The target is the 3'-5' exonuclease domain-containing protein 2 from Desulfovibrionaceae.

Target sequence: MLAYEGEVLLVQTEGELGRALARLKGETLLGFDTESRPSFKKGKVYPTSLIQLAAADVAVLIRINQVPFSEGLAALLADPDVIKAGVAIREDMRSLQKLHAFTPAGLADLADMAKKRGIGAQGLRTLAAHLMGVRISKAAQCSNWAKKTLTPQQIRYAATDAWIGRELYLRMREHDAR

Starting binder: VEDLTEEEVQMEAFIKMAQQLVAQDPKFADMSGNQVFEKIITSRYDEFLAFLKSDEYKAFKARLNEAYRQAQ

A model of the two together, with the target as the first chain:
């Protein structure tokens, strides 16, 4: 079972957000994912609770339900020179646009990339199995991402999903260069 | 020491249902948590509403509130 075991920056304050974004300066490829509070009432949609941005050696987890969506974060998500790689990433960006006005850029949807390459797998875990030969835990898949304190298991799950998104992007680009 | 609100209990029940579906059916395992929840809303909502009326839910609520009080 593969998991991200590197540094995690859990962002719960404006100061932490500024420092975490500084850690991502110069990155050109980030794994991207989000998590939300469960919607269990028909027609009810909750704002995004967590944003994950993963470089090779650091995963930034932003509790966007606890810290204001900064202009620095918007600039990173809007930067066409920084690739954000994830599954169903355009839907995630539409949800974030409800929190702050910005125009997303540099988006790489892993499911779209797989489809264009004739790969039958489209989900994050199925793609990881197909392209990397690894299994990734689903243990925190269905949980409350809006709660006051995230568990170590939730933090590891969220970091792993974003980091794997980055690794899958690289594997598909290597496939193209062959 | 306060019990959880009804909405908080119902959210935990919904999460429990989602976790059970993922455990029973491999096709849910490759979905995001949000996709599993949306699937329940679109395809299994009557099952959720029926659970909320059941004795099993009442027992779940009692256990959840007891655990919450002990964590205070």
């Amino acid at each position: 079972m593969l998991a991200y075991e590197g540094e995690v920056l859990l962002v719960q304050t404006e100061g932490e957000l500024g420092r975490a974004l500084a850690r991502l300066k110069g990155e050109t490829l980030l794994g991207f994912d989000t998590e939300s509070r469960p919607s269990f009432k028909k027609g009810k949609v909750y704002p995004t609770s967590l944003i994950q941005l993963a470089a090779a050696d650091v995963a930034v987890l932003i509790r966007i339900n606890q810290v204001p969506f900064s202009e620095g974060l918007a600039a990173l998500l809007a930067d066409p020179d920084v690739i954000k790689a994830g599954v169903a990433i355009r839907e995630d960006m539409r949800s974030l646009q409800k929190l702050h006005a910005f125009t997303p850029a540099g988006l790489a949807d892993l499911a779209d990339m797989a489809k264009k390459r004739g790969i039958g797998a489209q989900g994050l875990r199925t793609l990881a199995a197909h392209l990397m030969g690894v299994r990734i835990s689903k243990a925190a898949q269905c949980s409350n991402w809006a709660k006051k304190t995230l568990t170590p298991q939730q933090i590891r799950y969220a970091a792993t999903d974003a980091w794997i998104g980055r690794e899958l992007y690289l594997r598909m680009r290597e496939h193209d260069a062959r | 020491v306060e019990d959880l609100t009804e909405e908080e209990v119902q959210m935990e029940a919904f999460i429990k249902m989602a976790q059970q579906l993922v455990a029973q059916d491999p096709k849910f395992a490759d979905m995001s948590g949000n996709q599993v929840f949306e699937k329940i809303i679109t395809s299994r909502y009557d099952e959720f509403l029926a659970f909320l009326k059941s004795d099993e839910y009442k027992a779940f609520k009692a256990r959840l509130n007891e655990a919450y009080r002990q964590a205070q």

Every complex described here is a prediction, and every effect on binding is computed from those models rather than measured.

## Step 1: E7Y, E12D, F14Q, A18S

These four swaps are predicted to weaken binding greatly, so the starting design remains the reference. In the starting design's first helix, E7 forms a salt bridge with target R37, F14 packs against target S39 and F40, and A18 rests on target C142. E12 only grazes target N144. The variant cannot be placed reliably. Lost nonpolar packing is a plausible cause, but no single swap can be blamed.

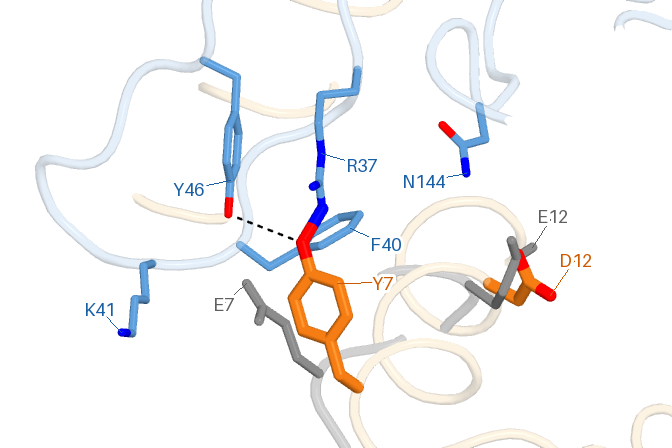
E7Y and E12D near target R37, F40, K41, Y46 and N144, with old side chains in gray, new ones in orange and target residues in blue. Each close-up shows one of several predicted models, with close polar atoms joined by dashes; a bond that most other predictions lack is treated as absent in the text.

## Step 2: A18L

With A18L alone, predicted affinity decreases. Leucine still touches target C142, but binder V22 loses target Q141, and binder Y45 loses its hydrogen bond to the backbone of target F40. The larger side chain probably shifts the binder's seating, and alanine stays.

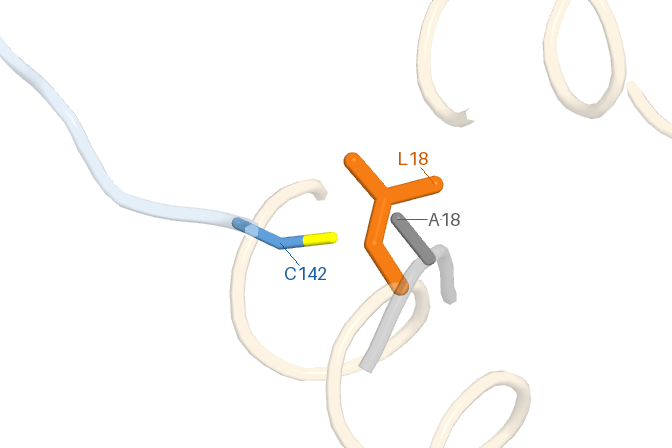
A18L beside target C142.

## Step 3: F14Y, A29E, F37L, Y45Q

This combination is inferior by the score and is dropped. Binder Y14 keeps target F40 but loses S39, while binder L37 keeps target P38 but loses C142. Binder position 29 moves from target K138 to R125. Binder Q45 lacks tyrosine's hydrogen bond to target F40, and binder F48 also leaves that residue. Binder N34 gains target P38, yet the thinner aromatic packing seems to matter more.

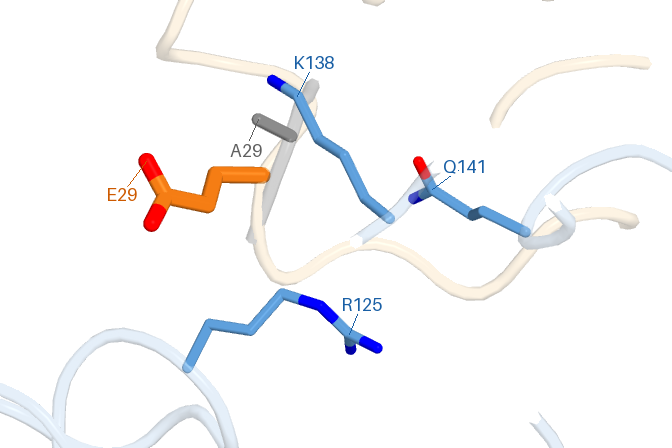
A29E with target R125, K138 and Q141.

## Step 4: E7R, S32H

E7R with S32H leaves predicted affinity about the same, and the reference stands. Arginine replaces the salt bridge to target R37 with a nearby like charge, which should be unfavorable. Meanwhile binder position 32, which only brushed target Q141, now hydrogen bonds to target D33 and the T34 backbone and lies against E35. The effects may cancel, or both may be small.

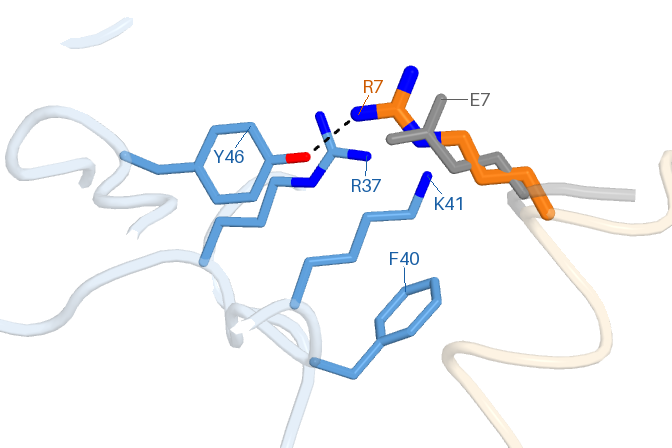
E7R near target R37, F40, K41 and Y46.

## Step 5: I41K

I41K is predicted to strengthen binding and gives a new reference. The isoleucine, in the binder's second helix, packed against target F40 and K42. Lysine packs along target S39 and F40 and hydrogen bonds to S39 and the backbones of S39 and K44. Binder Y45 also gains target K42.

A lysine may seem odd beside a lysine-rich loop, but backbone carbonyls are good partners for its amino group. The gain likely comes from adding these bonds while retaining nonpolar contact.

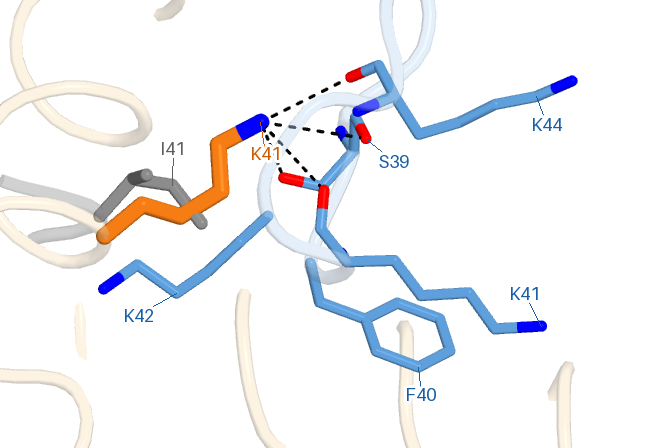
I41K against target S39, F40, K41, K42 and K44.

## Step 6: F14L, A18G, M31Y, F51Y

This variant is expected to be a weaker binder and is set aside. Binder L14 reaches target F40 but not S39, and binder G18 scarcely meets target C142. Binder position 31 keeps its backbone hydrogen bond to target Q141, and position 51 has no consistent contact either way. Binder M11, A29 and D30 lose contacts with target F40, K138 and G123, respectively. Shrinking the helix side chains probably loosens the fit, and glycine also favors helices poorly.

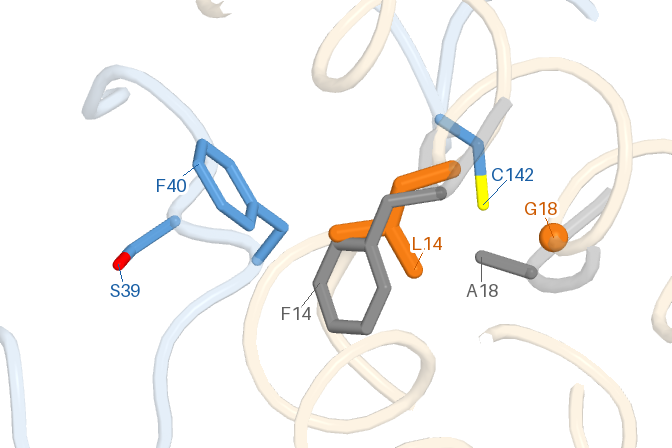
F14L and A18G with target S39, F40 and C142.

## Step 7: M11Y, A29S

Predicted affinity decreases sharply with this pair, so neither is kept. Binder Y11 retains methionine's packing on target P38, F40 and N144 and adds hydrogen bonds to R37, N144 and the P38 backbone. Binder S29 still touches target K138. However, binder E7 loses its salt bridge to target R37, and binder K41 loses a hydrogen bond to target S39. The rigid ring may disturb its neighbors, although the contacts hardly explain so large a drop.

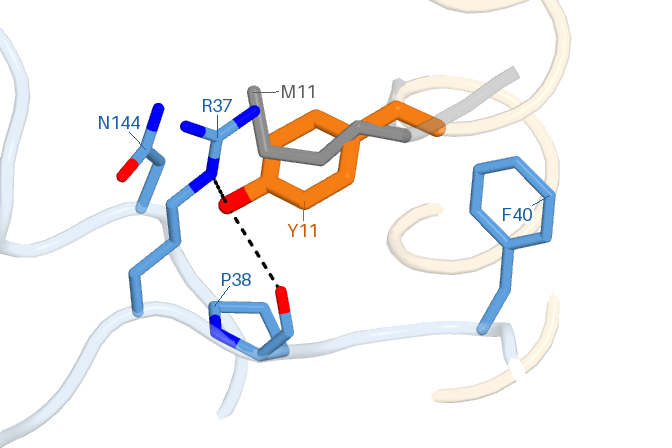
M11Y among target R37, P38, F40 and N144.

## Step 8: V22L, F28Q

Together these swaps are predicted to weaken binding, and the reference holds. Binder V22 packed against target K138 and Q141, whereas leucine only skims Q141 and C142. Binder Q28 loses the backbone hydrogen bond to target Q141. Nearby, binder A29 leaves target K138, and binder D30 loses its bond to the backbone of target T126. Side chains can shape a loop's backbone, so the binder's connecting loop has probably shifted.

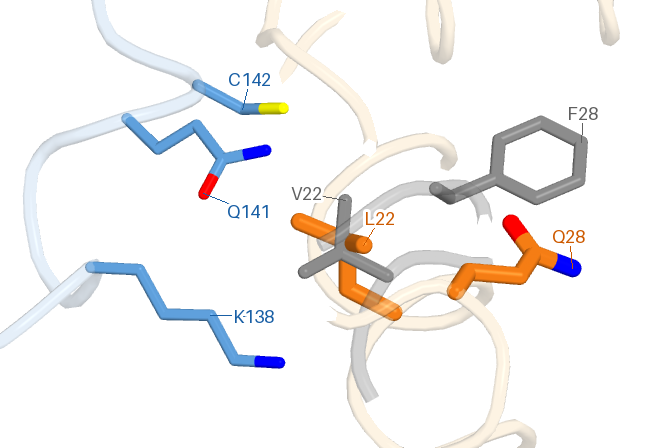
V22L and F28Q near target K138, Q141 and C142.

## Step 9: Q10R, N34Q

Q10R with N34Q is superior by the score and becomes the reference. Binder R10 packs against target F40, as glutamine did. Binder Q34 lightly touches target R37 and V45 in addition to S36, while binder K41 gives up a hydrogen bond to target S39. These contacts offer no clear reason for the gain.

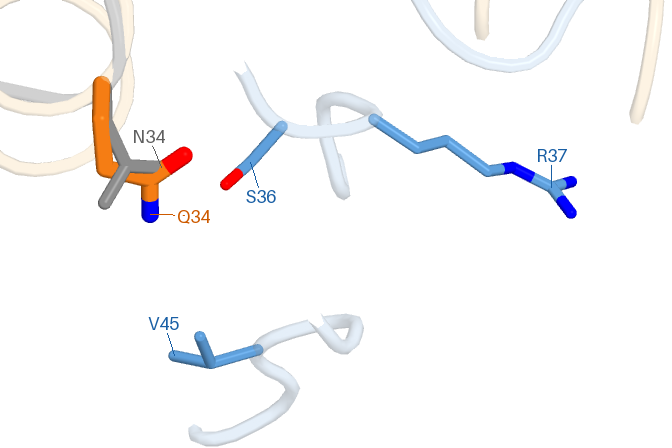
N34Q near target S36, R37 and V45.

## Step 10: E7L, M31Q, F37H, K41N

This set is expected to be a far weaker binder and is discarded. No dependable complex emerges, so only the old contacts can be read. Binder E7, by now paired with target K41, loses its charge, and binder F37 becomes more polar where it covered target P38 and C142. Asparagine is probably too short to reach the target backbone as binder K41 did. Binder M31 bonded to target Q141 through its backbone, making that swap harder to judge.

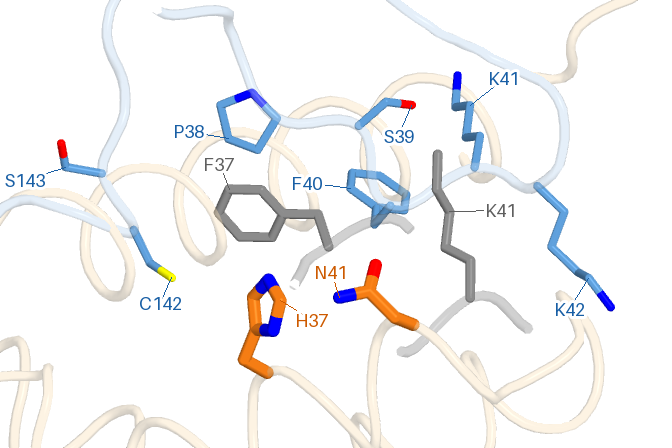
K41N and F37H, with the variant laid onto the earlier design's pose, near target P38, S39, F40, K41, K42, C142 and S143.

## Step 11: A29L, K41Y

These swaps are far inferior by the score, and neither is retained. Binder L29 adds target R125 to its contact with K138. Binder Y41 packs against target F40 and K41 and bonds to the F40 backbone, but lysine's bonds to the backbones of target S39, K41 and K44 disappear. Binder Y45 also loses its bond to target F40. A hydroxyl appears to be a poor substitute for the amino group, though A29L may contribute.

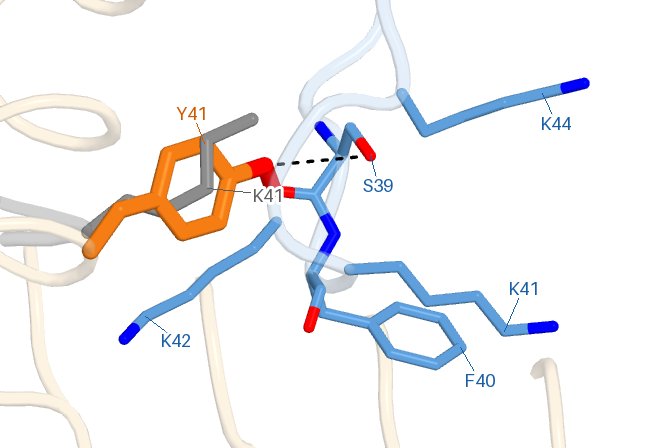
K41Y against target S39, F40, K41, K42 and K44.

## Step 12: G33K

G33K alone is predicted to weaken binding greatly, so glycine stays. It lay at the edge of target Q141 and C142. Lysine packs against Q141 and forms a salt bridge with target E35, and binder Q19 gains packing on target C142. But binder V22 and F28 lose target Q141, and binder A29 loses target K138. The added bulk probably displaces the binder's loop, costing more than the salt bridge returns.

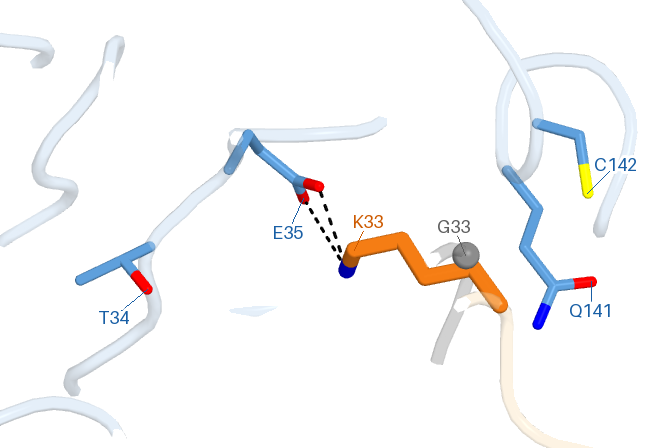
G33K with target T34, E35, Q141 and C142.

## Step 13: E7D, A29V, M31Y, K39Y

With these four swaps predicted affinity increases, and all enter the reference. Binder D7 preserves the packing on target F40 and the salt bridge to target K41. Binder V29 rests on target T126, where alanine touched K138. Binder Y31 keeps its backbone bond to target Q141, although binder F28 loses its own. Binder position 39 has no lasting target contact before or after. Valine's new packing may help, but no variant isolates it.

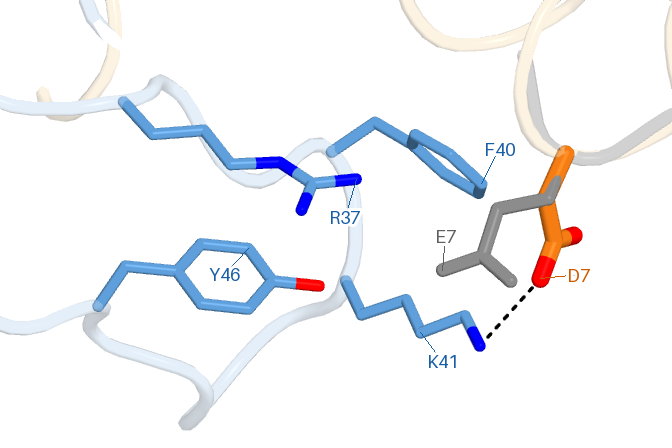
E7D near target R37, F40, K41 and Y46.

## Step 14: A18Y, V29Y

Predicted affinity decreases steeply with A18Y and V29Y, and the reference is unchanged. Small side chains sat against target C142 and T126, and with tyrosines there the binder finds no convincing placement. Crowding is a reasonable inference, especially at binder position 18, where leucine was already unfavorable.

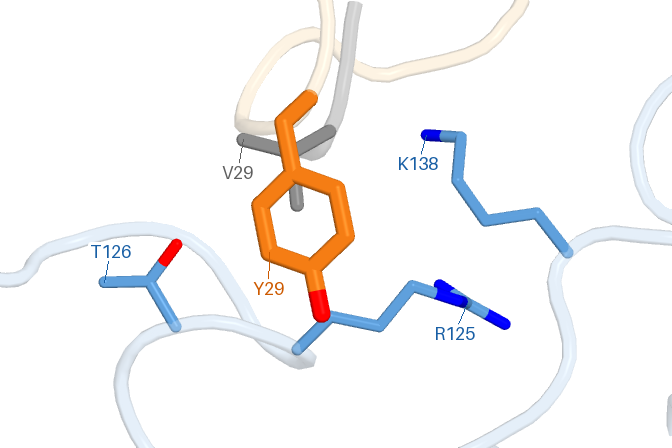
V29Y near target R125, T126 and K138.

## Step 15: D7L, M11T, D30E, Y31T

This group is expected to be a much weaker binder and is not kept. Binder L7 loses the salt bridge to target K41, and binder T11 only grazes the surface that methionine covered. Binder Y31T preserves the backbone bond to target Q141.

Binder D30 hydrogen bonded to the backbones of target G123, R125 and T126, at the start of a helix, where free amide groups suit a carboxylate. The longer glutamate keeps a bond to T126 but loses those backbone bonds, suggesting that reach matters as well as charge.

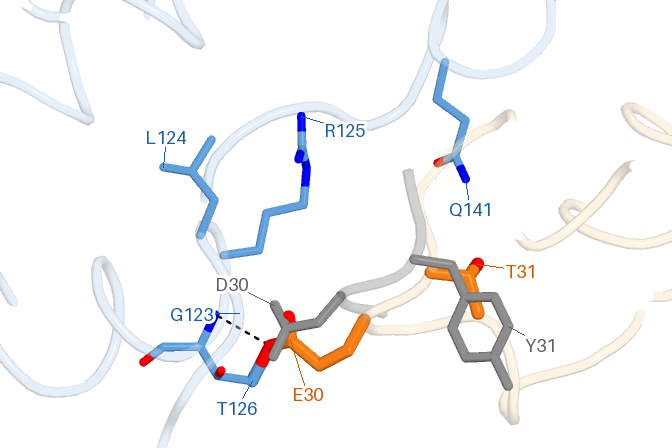
D30E and Y31T with target G123, L124, R125, T126 and Q141.

## Step 16: F14Q, I15T, F37Y, K41W

These swaps are far inferior by the score and are dropped. The variant has no trustworthy bound arrangement. Binder F14, I15 and F37 covered target P38 to F40 and C142 to N144, and each becomes more polar. Tryptophan also removes the amino group of binder K41. Any of these changes could contribute.

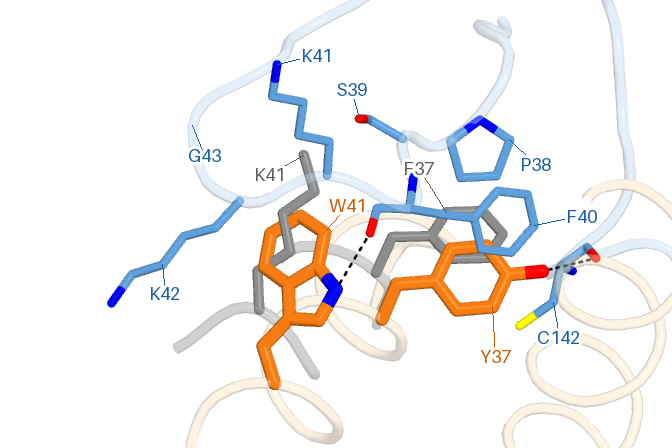
K41W and F37Y near target P38, S39, F40, K41, K42, G43 and C142.

## Step 17: F28D

F28D is predicted to weaken binding greatly, so phenylalanine stays. It hardly touched target K138, with which aspartate forms a salt bridge. Despite small packing gains elsewhere, binder V29 leaves target T126, and binder D30 and K41 lose bonds to the backbones of target G123 and K44, respectively. The ring may support the binder's own loop, a role its target contacts would not reveal.

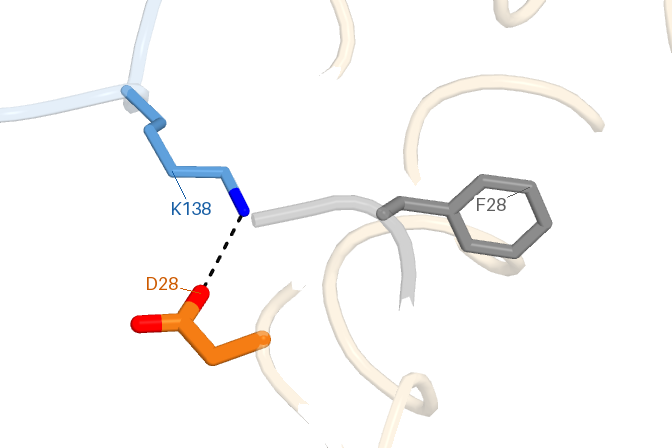
F28D beside target K138, with the old binder laid onto the new pose.

## What the predictions favor

The best design comes from step 13 and carries E7D, Q10R, A29V, M31Y, N34Q, K39Y and I41K. It is expected to be a far stronger binder than the start, and its interface is modelled with confidence.

Final binder: VEDLTEDEVRMEAFIKMAQQLVAQDPKFVDYSGQQVFEYIKTSRYDEFLAFLKSDEYKAFKARLNEAYRQAQ

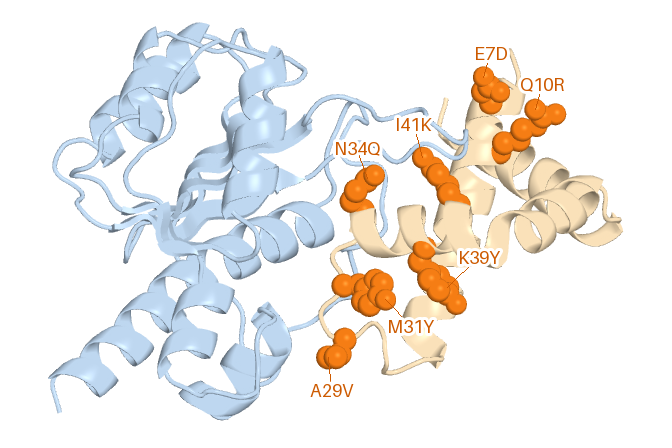
The final complex, with the target in pale blue, the binder in pale orange and side chains that differ from the start as orange spheres.

The predictions favor nonpolar cover for the target's P38 to F40 and C142 to N144 stretches, supplied by binder M11, F14, I15, V22, V36, F37, Y45 and F48. They favor small side chains in tight places, notably binder A18 and G33.

The favored polar contacts mostly reach the target's backbone. Binder K41, the only swap shown to help on its own, bonds to the loop from target S39 to K44, while binder D30 caps the helix near target R125. Binder Q19 and Y45 bond to the backbones of target C142 and F40. An acid at binder position 7 complements the target's basic loop, though step 4 suggests it is not essential.

The models argue against bulk at binder positions 18 and 33 and against replacing F28 with a polar residue. Less certainly, they disfavor thinning the nonpolar patch or lengthening D30. A new salt bridge is not worth displacing contacts that are already in place.